Shaping a Nanobody to Cold Shock Protein ScoF

A lysine projects from a loop of the bacterial cold shock protein ScoF, and the nanobody considered here surrounds it with acidic and polar side chains. Nearby, the strands of this target carry a patch of phenylalanines, bordered by another lysine-bearing loop. All structures and outcomes described here are computed predictions, and none comes from experiment.

The target sequence is: MAEGRIKKLTDKGFGFIDTGRGADMFFHMSNLEGVRFDDLREGQQVSYNPGRGPKGERAENVRPI

The starting nanobody is: EVQLQASGGGLVQPGGSLRLSCAASGIILSDLVVSWYRQAPGKQREVVATILTDGITTYQDSVEGRFTISRDMAKNTVYLQMNSLKPEDTAVYFCNADRVYGGYREYWGQGTQVTVSS

A model of the two together, with the target as the first chain:
């Protein structure tokens, strides 16, 4: 379980988490828990698990904290 | 140079169908998140359908069940099948692609007009 802050949100249901390690991590709303994507804001703290996508790493179990 | 070309628009009657195509050169569409947007006169551009790199699809509520986004990896092309068309679907439709791994980058194609009218 890692923590980060939402850096970017798009109107396509995906965004990026600032992990504090220089590389941003992609997440999609299908991996969002406990909140609607439309209620997220940039700067929101989240917890997540690093996961795998077919073309690269993506965040899973994304939750506001 | 990356280029996206949307095509397949036209004039159809209510209840009709069209299939839009987004063909790419200079980049592999299956490596990208691909979306269709539409913009009606006097309205803001809105996303109608998206397909992720792993094939997961999402749709705007007003088109779910009527529109299907799909891709043909051999042709490097993404489609939007539009069924049960309504006058409210009249808009210019745009193809959009996002590289979401290895640095975020967005690409836009030119639009194709869809008109639904008696």
């Amino acid at each position: 379980m890692a923590e980060g802050r939402i850096k970017k949100l798009t109107d396509k249901g995906f965004g990026f988490i600032d992990t504090g390690r220089g590389a941003d991590m992609f997440f999609h709303m299908s991996n969002l828990e406990g909140v609607r994507f439309d209620d997220l804001r940039e700067g929101q703290q989240v917890s997540y698990n690093p996961g795998r996508g077919p073309k690269g790493e993506r965040a899973e179990n994304v939750r506001p904290i | 140079e990356v280029q996206l070309q949307a095509s397949g628009g036209g004039l159809v009657q209510p209840g009709g169908s069209l299939r839009l195509s987004c063909a790419a050169s200079g980049i592999i569409l299956s490596d990208l998140v691909v979306s269709w947007y539409r913009q009606a006169p006097g309205k803001q551009r809105e996303v109608v359908a998206t397909i992720l790199t792993d094939g997961i699809t999402t749709y705007q509520d007003s088109v779910e069940g009527r529109f299907t986004i799909s891709r043909d990896m051999a042709k490097n092309t993404v489609y939007l099948q539009m069924n049960s068309l309504k006058p409210e679907d009249t808009a210019v439709y745009f193809c959009n692609a996002d590289r979401v791994y290895g640095g975020y980058r967005e690409y836009w194609g030119q639009g194709t007009q869809v008109t639904v009218s008696s």

Numbering is sequential along each chain and follows no antibody scheme. The surrounded lysine is target Lys12, which forms salt bridges with binder Asp98 and Glu106, donates a hydrogen bond to Asn96, and lies against Ser35 and Tyr37. Binder Val33, Asp98, Val100, Tyr101 and Tyr104 together cover target Phe14, Phe16 and Phe26, while all three complementarity-determining regions (CDRs) reach target Lys55. In each round, a script makes substitutions in the best design so far, termed the parent.

With p.Asp31Ile and p.Leu32Asp in round 1, the binder is expected to bind more tightly. The CDR1 salt bridge to target Lys55 moves from position 31 to the previously idle position 32, where aspartate also packs against the lysine. Binder Leu29 gains a backbone hydrogen bond to Lys55, although Thr53 loses contact with it. The charge is plausibly better placed, and both substitutions are carried forward.

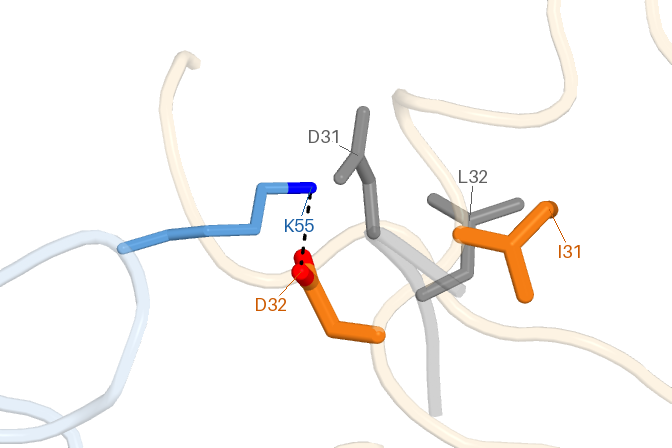
Binder p.Asp31Ile and p.Leu32Asp beside target Lys55, with old side chains in gray, new ones in orange and the target in blue. Each close-up shows one of several predicted models, with close polar atoms joined by dashes; the text follows the consensus of the predictions, so the two can differ.

The round 2 variant, p.Val100Ala with p.Tyr101Arg, is built from this new parent and is predicted to be much the weaker binder. In CDR3, Ala100 keeps target Phe16 and gains Asp24 but loses Phe14 and Phe26, while Arg101 leaves the Lys55 loop. The binder shifts and its Asp32 salt bridge breaks, suggesting that the original pair helps to hold it in position.

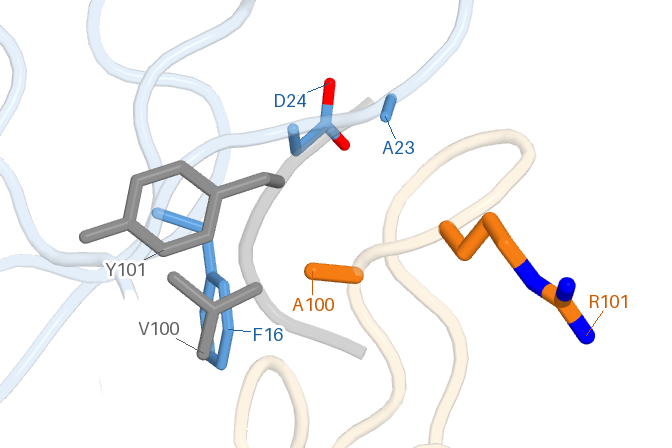
Binder p.Val100Ala and p.Tyr101Arg with target Phe16, Ala23 and Asp24, the parent superimposed on the new pose.

In round 3, modelling suggests that p.Val33Ile with p.Asp54Glu leaves recognition essentially unchanged. Ile33 reaches target Phe26 as well as Phe14, and Glu54 in CDR2 preserves the contact with target Pro54 and the salt bridge to Arg58. These conservative enlargements appear tolerated, but the parent is retained.

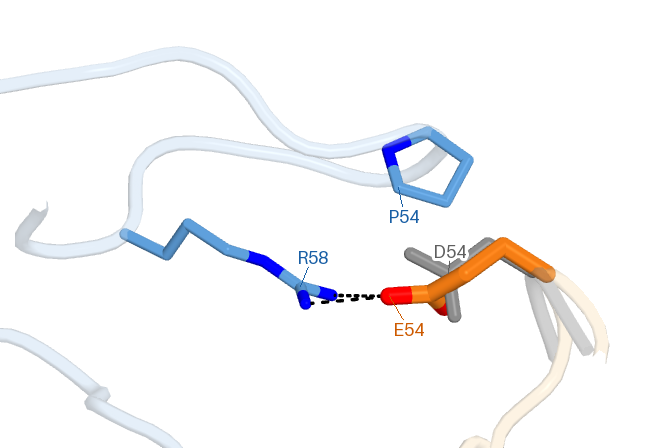
Binder p.Asp54Glu beside target Pro54 and Arg58.

Carrying p.Leu52Thr and p.Tyr104Val, the round 4 binder is predicted to bind far worse than the parent. Thr52 in CDR2 only grazes target His28, on which leucine rests, and Val104 in CDR3 keeps target Phe16 but loses Lys8 and Phe14. Both smaller side chains give up packing, so either could be responsible.

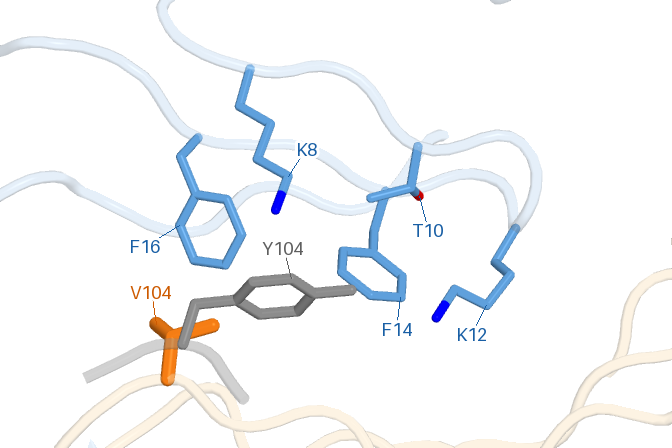
Binder p.Tyr104Val with target Lys8, Phe14, Phe16 and their neighbours.

Computation places round 5, p.Thr50Ser with p.Tyr101Asn, below the parent. Position 50 in CDR2 scarcely meets target Lys12 in either form. Asn101 still contacts target Lys55, but lacks the tyrosine's packing against Gly56 and Glu57 and its hydrogen bond to the Glu57 backbone. Removal of the ring is therefore the likelier cause.

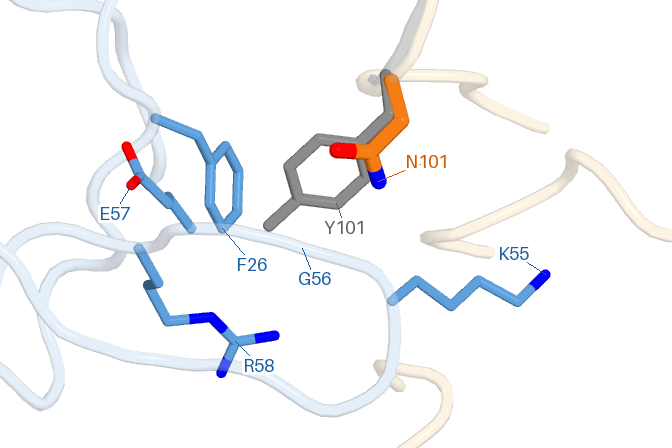
Binder p.Tyr101Asn with target Phe26 and Lys55 through Arg58.

With p.Asp32Ala and p.Thr58Asp in round 6, the binder is expected to bind much less tightly. No reliable arrangement of the complex emerges, so the new contacts are unknown. Alanine cannot maintain the salt bridge to target Lys55, and Asp58 puts a charge at a CDR2 position bordering target Lys12, His28 and Met29. Either change may contribute.

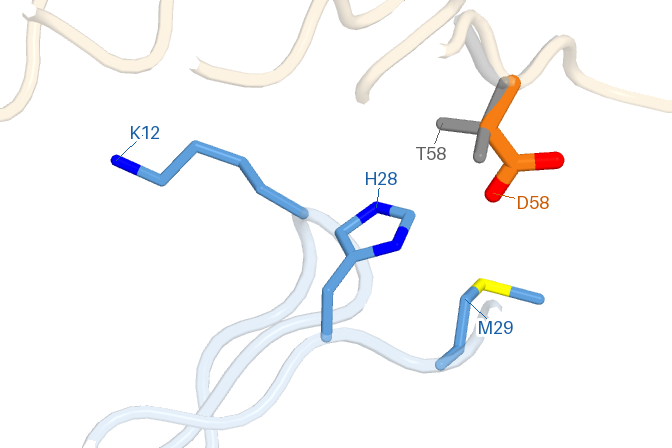
Binder p.Thr58Asp, superimposed on the parent's pose, near target Lys12, His28 and Met29.

The round 7 variant, p.Leu29Ser with p.Tyr101Trp, is modelled as a stronger binder than the parent. Ser29 preserves the hydrogen bond to target Lys55, which uses the binder's backbone. Trp101 keeps the bond to the target Glu57 backbone and spreads over Phe26, Pro54, Lys55 and Gly56, while binder Ile31 gains a backbone hydrogen bond to Lys55. The broader indole probably helps to span the aromatic patch and the loop, although its effect is not isolated. This variant becomes the parent.

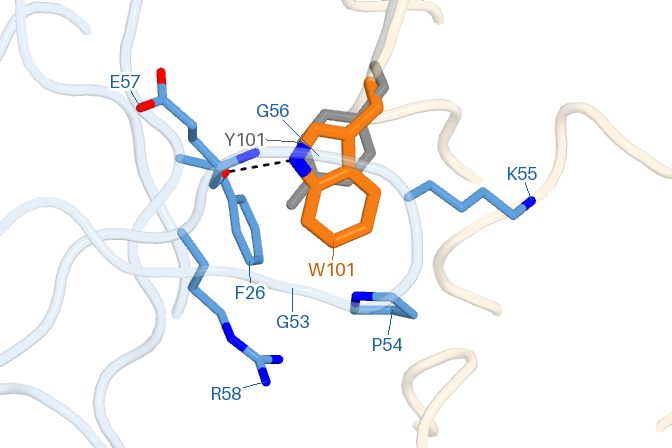
Binder p.Tyr101Trp with target Phe26 and Gly53 through Arg58.

In round 8, modelling suggests that p.Ser35Gly with p.Leu52Ile hinders recognition. Ile52 still rests on target His28, but Gly35 in CDR1 has little contact with target Lys12, and the salt bridge from binder Glu106 disappears. The serine may help to seat the lysine among its partners.

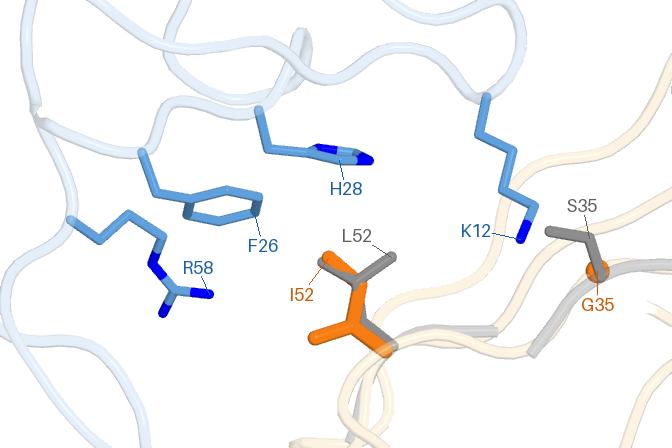
Binder p.Ser35Gly and p.Leu52Ile with target Lys12, Phe26, His28 and Arg58.

Carrying p.Asp32Met and p.Val33Ser, the round 9 binder is predicted to bind far worse. Ser33 stays on target Phe14, but the uncharged Met32 leaves Lys55 for Phe26 and Glu57. The binder moves, and its Ser29 and Ile31 lose their backbone bonds to Lys55. The new hydrophobic contacts apparently cannot replace this polar network.

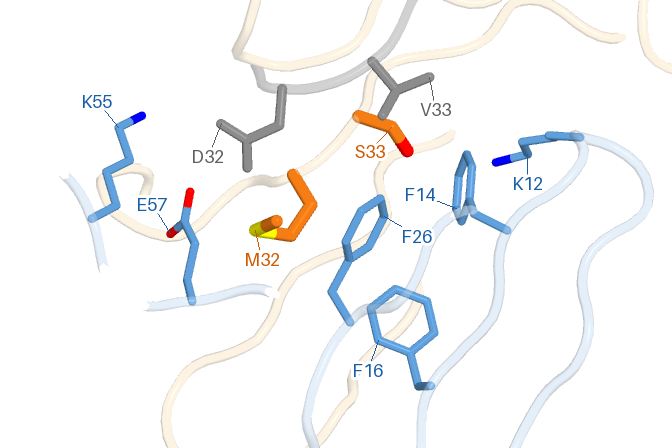
Binder p.Asp32Met and p.Val33Ser with target residues including Phe14, Phe26, Lys55 and Glu57.

Computation ranks round 10, p.Asp32Glu with p.Thr58Gln, below the parent. Gln58 settles against target Met29, while Glu32 lies on target Phe26 and pairs with Arg58 instead of Lys55. The CDR1 backbone bonds to Lys55 are again lost, which suggests that length matters alongside charge at position 32.

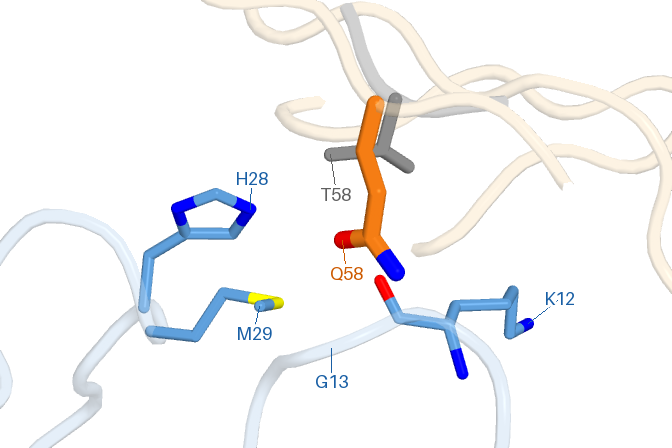
Binder p.Thr58Gln near target Lys12, Gly13, His28 and Met29.

With p.Ser30Arg and p.Asp98Gly in round 11, the binder is expected to bind less tightly. Arg30 in CDR1 gives up only a marginal contact with target Lys55, whereas Gly98 forfeits the salt bridge to Lys12 and the packing against Phe14. A new hydrogen bond from binder Tyr104 to Lys12 seems insufficient compensation.

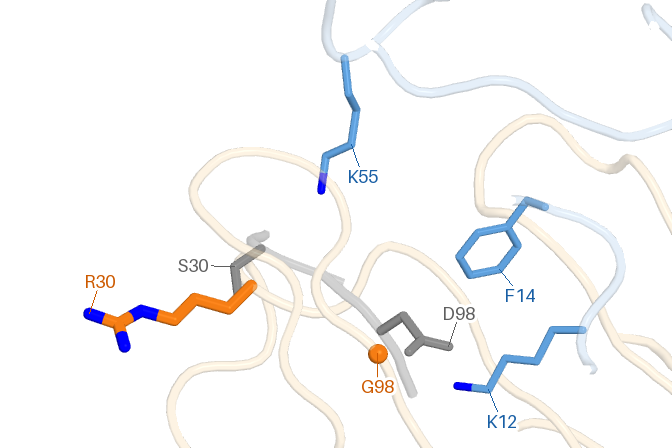
Binder p.Ser30Arg and p.Asp98Gly with target Lys12, Phe14 and Lys55.

The round 12 variant, p.Asn96Gln with p.Asp98Glu, is predicted to be a far weaker binder. It cannot be placed on the target with confidence. Each substitution keeps a functional group that engages target Lys12 in the parent but adds a methylene, so the site may demand precise spacing.

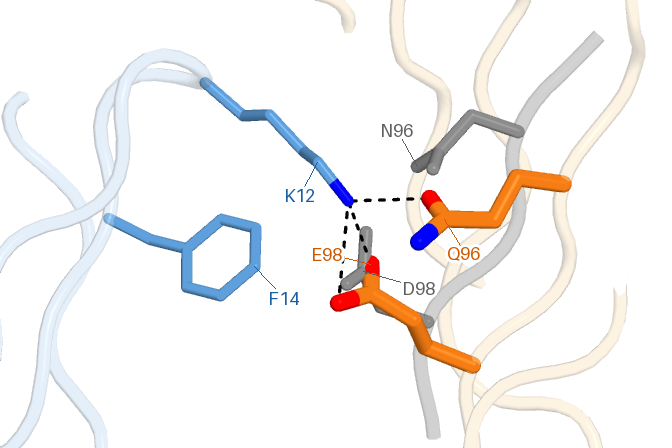
Binder p.Asn96Gln and p.Asp98Glu with target Lys12 and Phe14.

In round 13, modelling suggests that p.Thr58Ser with p.Asn96Tyr severely hinders recognition. Ser58 gains a hydrogen bond to target His28 and contact with Met29, but the bulky Tyr96 loses the asparagine's hydrogen bond to Lys12. Position 96 is thus the more probable source of the decline.

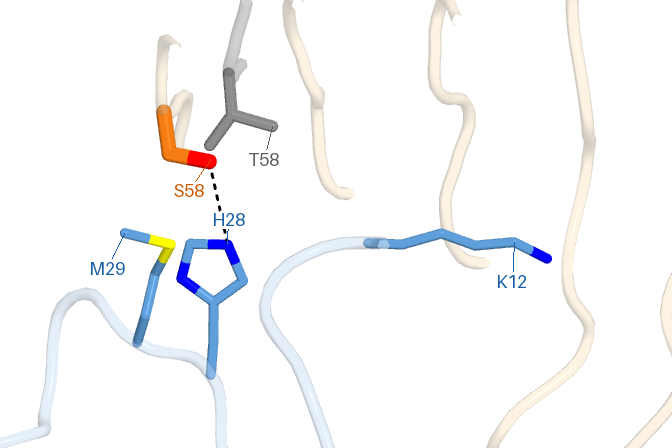
Binder p.Thr58Ser near target Lys12, His28 and Met29.

Carrying p.Ser29Asp and p.Leu52Trp, the round 14 binder is expected to bind worse than the parent. Asp29 retains the backbone bond to target Lys55, while Trp52 abandons His28 for Phe14 and Phe26. Binder Asp54 loses its salt bridge to target Arg58, and binder Ile31 its bond to Lys55, perhaps because the large ring disturbs its surroundings.

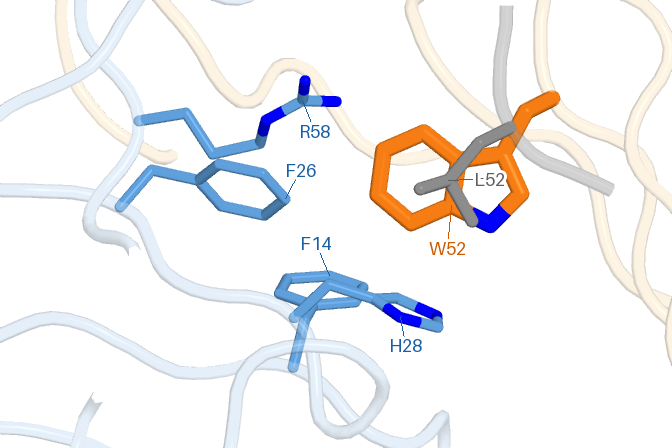
Binder p.Leu52Trp with target Phe14, Phe26, His28 and Arg58.

Computation places round 15, p.Thr58Ile with p.Trp101Asn, far below the parent. The variant's binding geometry is uncertain. Asparagine is presumably too small to reach from target Phe26 across the Lys55 loop, in keeping with round 5, although an effect of the peripheral Ile58 cannot be excluded.

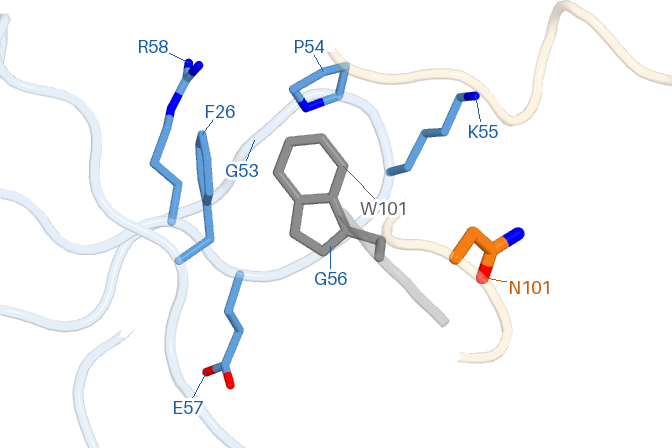
Binder p.Trp101Asn, superimposed on the parent's pose, with target Phe26 and Gly53 through Arg58.

With p.Ile31Thr and p.Asp98Ile in round 16, the binder is expected to bind much less tightly. Again no dependable complex is obtained. Threonine could in principle keep the backbone bond to target Lys55, whereas Ile98 replaces a charged partner of target Lys12 with hydrocarbon, which is likely the more damaging change.

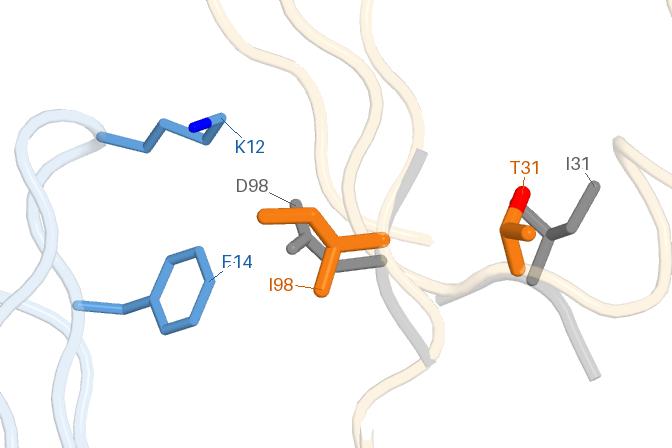
Binder p.Ile31Thr and p.Asp98Ile with target Lys12 and Phe14.

The round 17 variant, p.Ser35Asn with p.Leu52Val, is modelled as much the weaker binder. Asn35 still lies against target Lys12, but the shorter Val52 hardly reaches His28. This echoes Thr52 in round 4, though the contacts alone do not explain so large a decline.

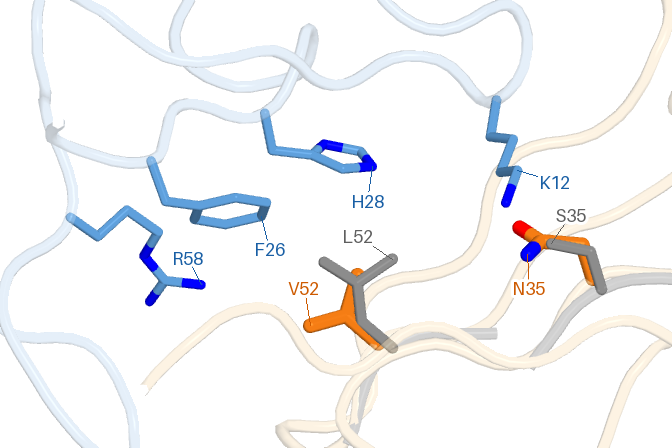
Binder p.Ser35Asn and p.Leu52Val with target Lys12, Phe26, His28 and Arg58.

In round 18, modelling suggests that p.Trp101Tyr with p.Tyr104Gly greatly impairs recognition. Tyr101 keeps the tryptophan's contacts except that with target Pro54, while Gly104 loses all hold on target Lys8, Phe14 and Phe16. Since earlier parents accommodate Tyr101, the missing ring at position 104 probably accounts for more of the loss.

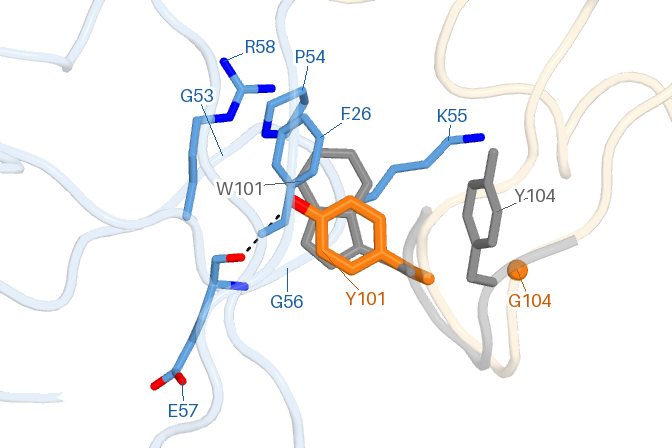
Binder p.Trp101Tyr and p.Tyr104Gly with target Phe26 and Gly53 through Arg58.

Carrying p.Ile28Thr and p.Asp54Trp, the round 19 binder is predicted to bind better than the parent. Position 28 in CDR1 makes no persistent contact in either form. Trp54 exchanges the salt bridge to target Arg58 for packing against Phe26 and Pro54, and binder Trp101 now reaches target Gly53. The added nonpolar contact plausibly outweighs the loss of that bridge and of contacts from binder Ile31 and Thr53. Both substitutions are kept.

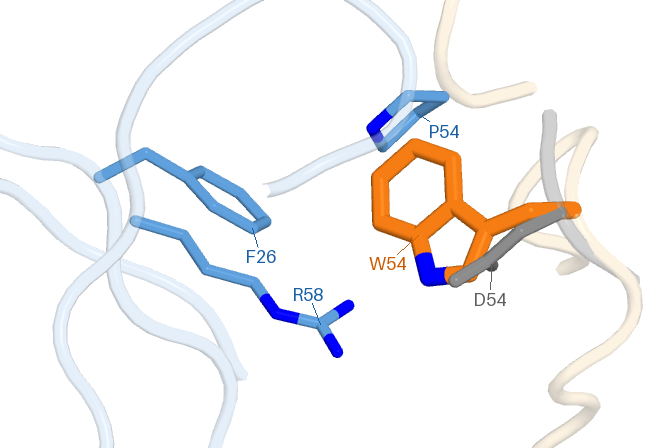
Binder p.Asp54Trp with target Phe26, Pro54 and Arg58.

The round 19 variant is the best design overall, with a confidently modelled interface and predicted binding far better than that of the starting nanobody. It combines p.Ile28Thr, p.Leu29Ser, p.Asp31Ile, p.Leu32Asp, p.Asp54Trp and p.Tyr101Trp.

Its sequence is: EVQLQASGGGLVQPGGSLRLSCAASGITSSIDVVSWYRQAPGKQREVVATILTWGITTYQDSVEGRFTISRDMAKNTVYLQMNSLKPEDTAVYFCNADRVWGGYREYWGQGTQVTVSS

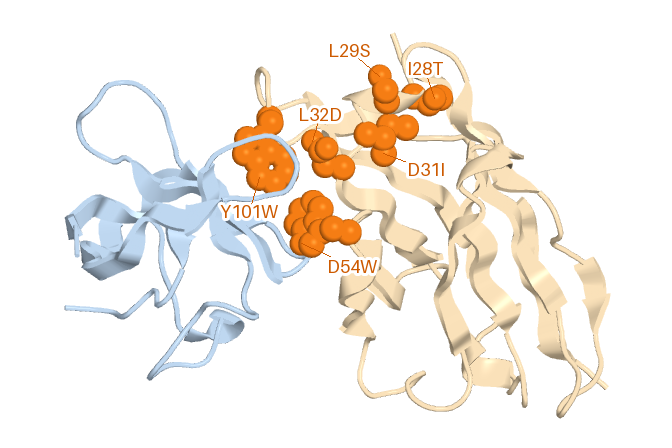
The whole final complex, with the target in pale blue, the binder in pale orange and side chains that differ from the start as orange spheres.

The predictions favor a binder that engages both target lysines with closely fitted polar groups and covers the phenylalanines with nonpolar surface, although paired substitutions leave each position's role an inference. Around target Lys12, they favor binder Ser35, Asn96 and Asp98, supported by the unvaried Glu106 and by framework Tyr37 and Val47 at target Asp11. At target Lys55, they favor a short acid at binder position 32 together with a backbone hydrogen bond from position 29. Across the remaining surface, they favor tryptophans at binder positions 54 and 101 against target Phe26 and Pro54, binder Tyr104 over target Phe14 and Phe16, compact hydrophobic residues at binder positions 33 and 100, and binder Leu52 against target His28.

The changes to avoid, on the same computed evidence, are lengthening or neutralizing the binder's acids at positions 32 and 98, enlarging Asn96, shortening Leu52, and removing the rings at positions 101 and 104. No variant altered at the peripheral position 58 improves on its parent, even where it gains contacts. The predictions favor added aromatic surface where the polar partners of both lysines stay in place.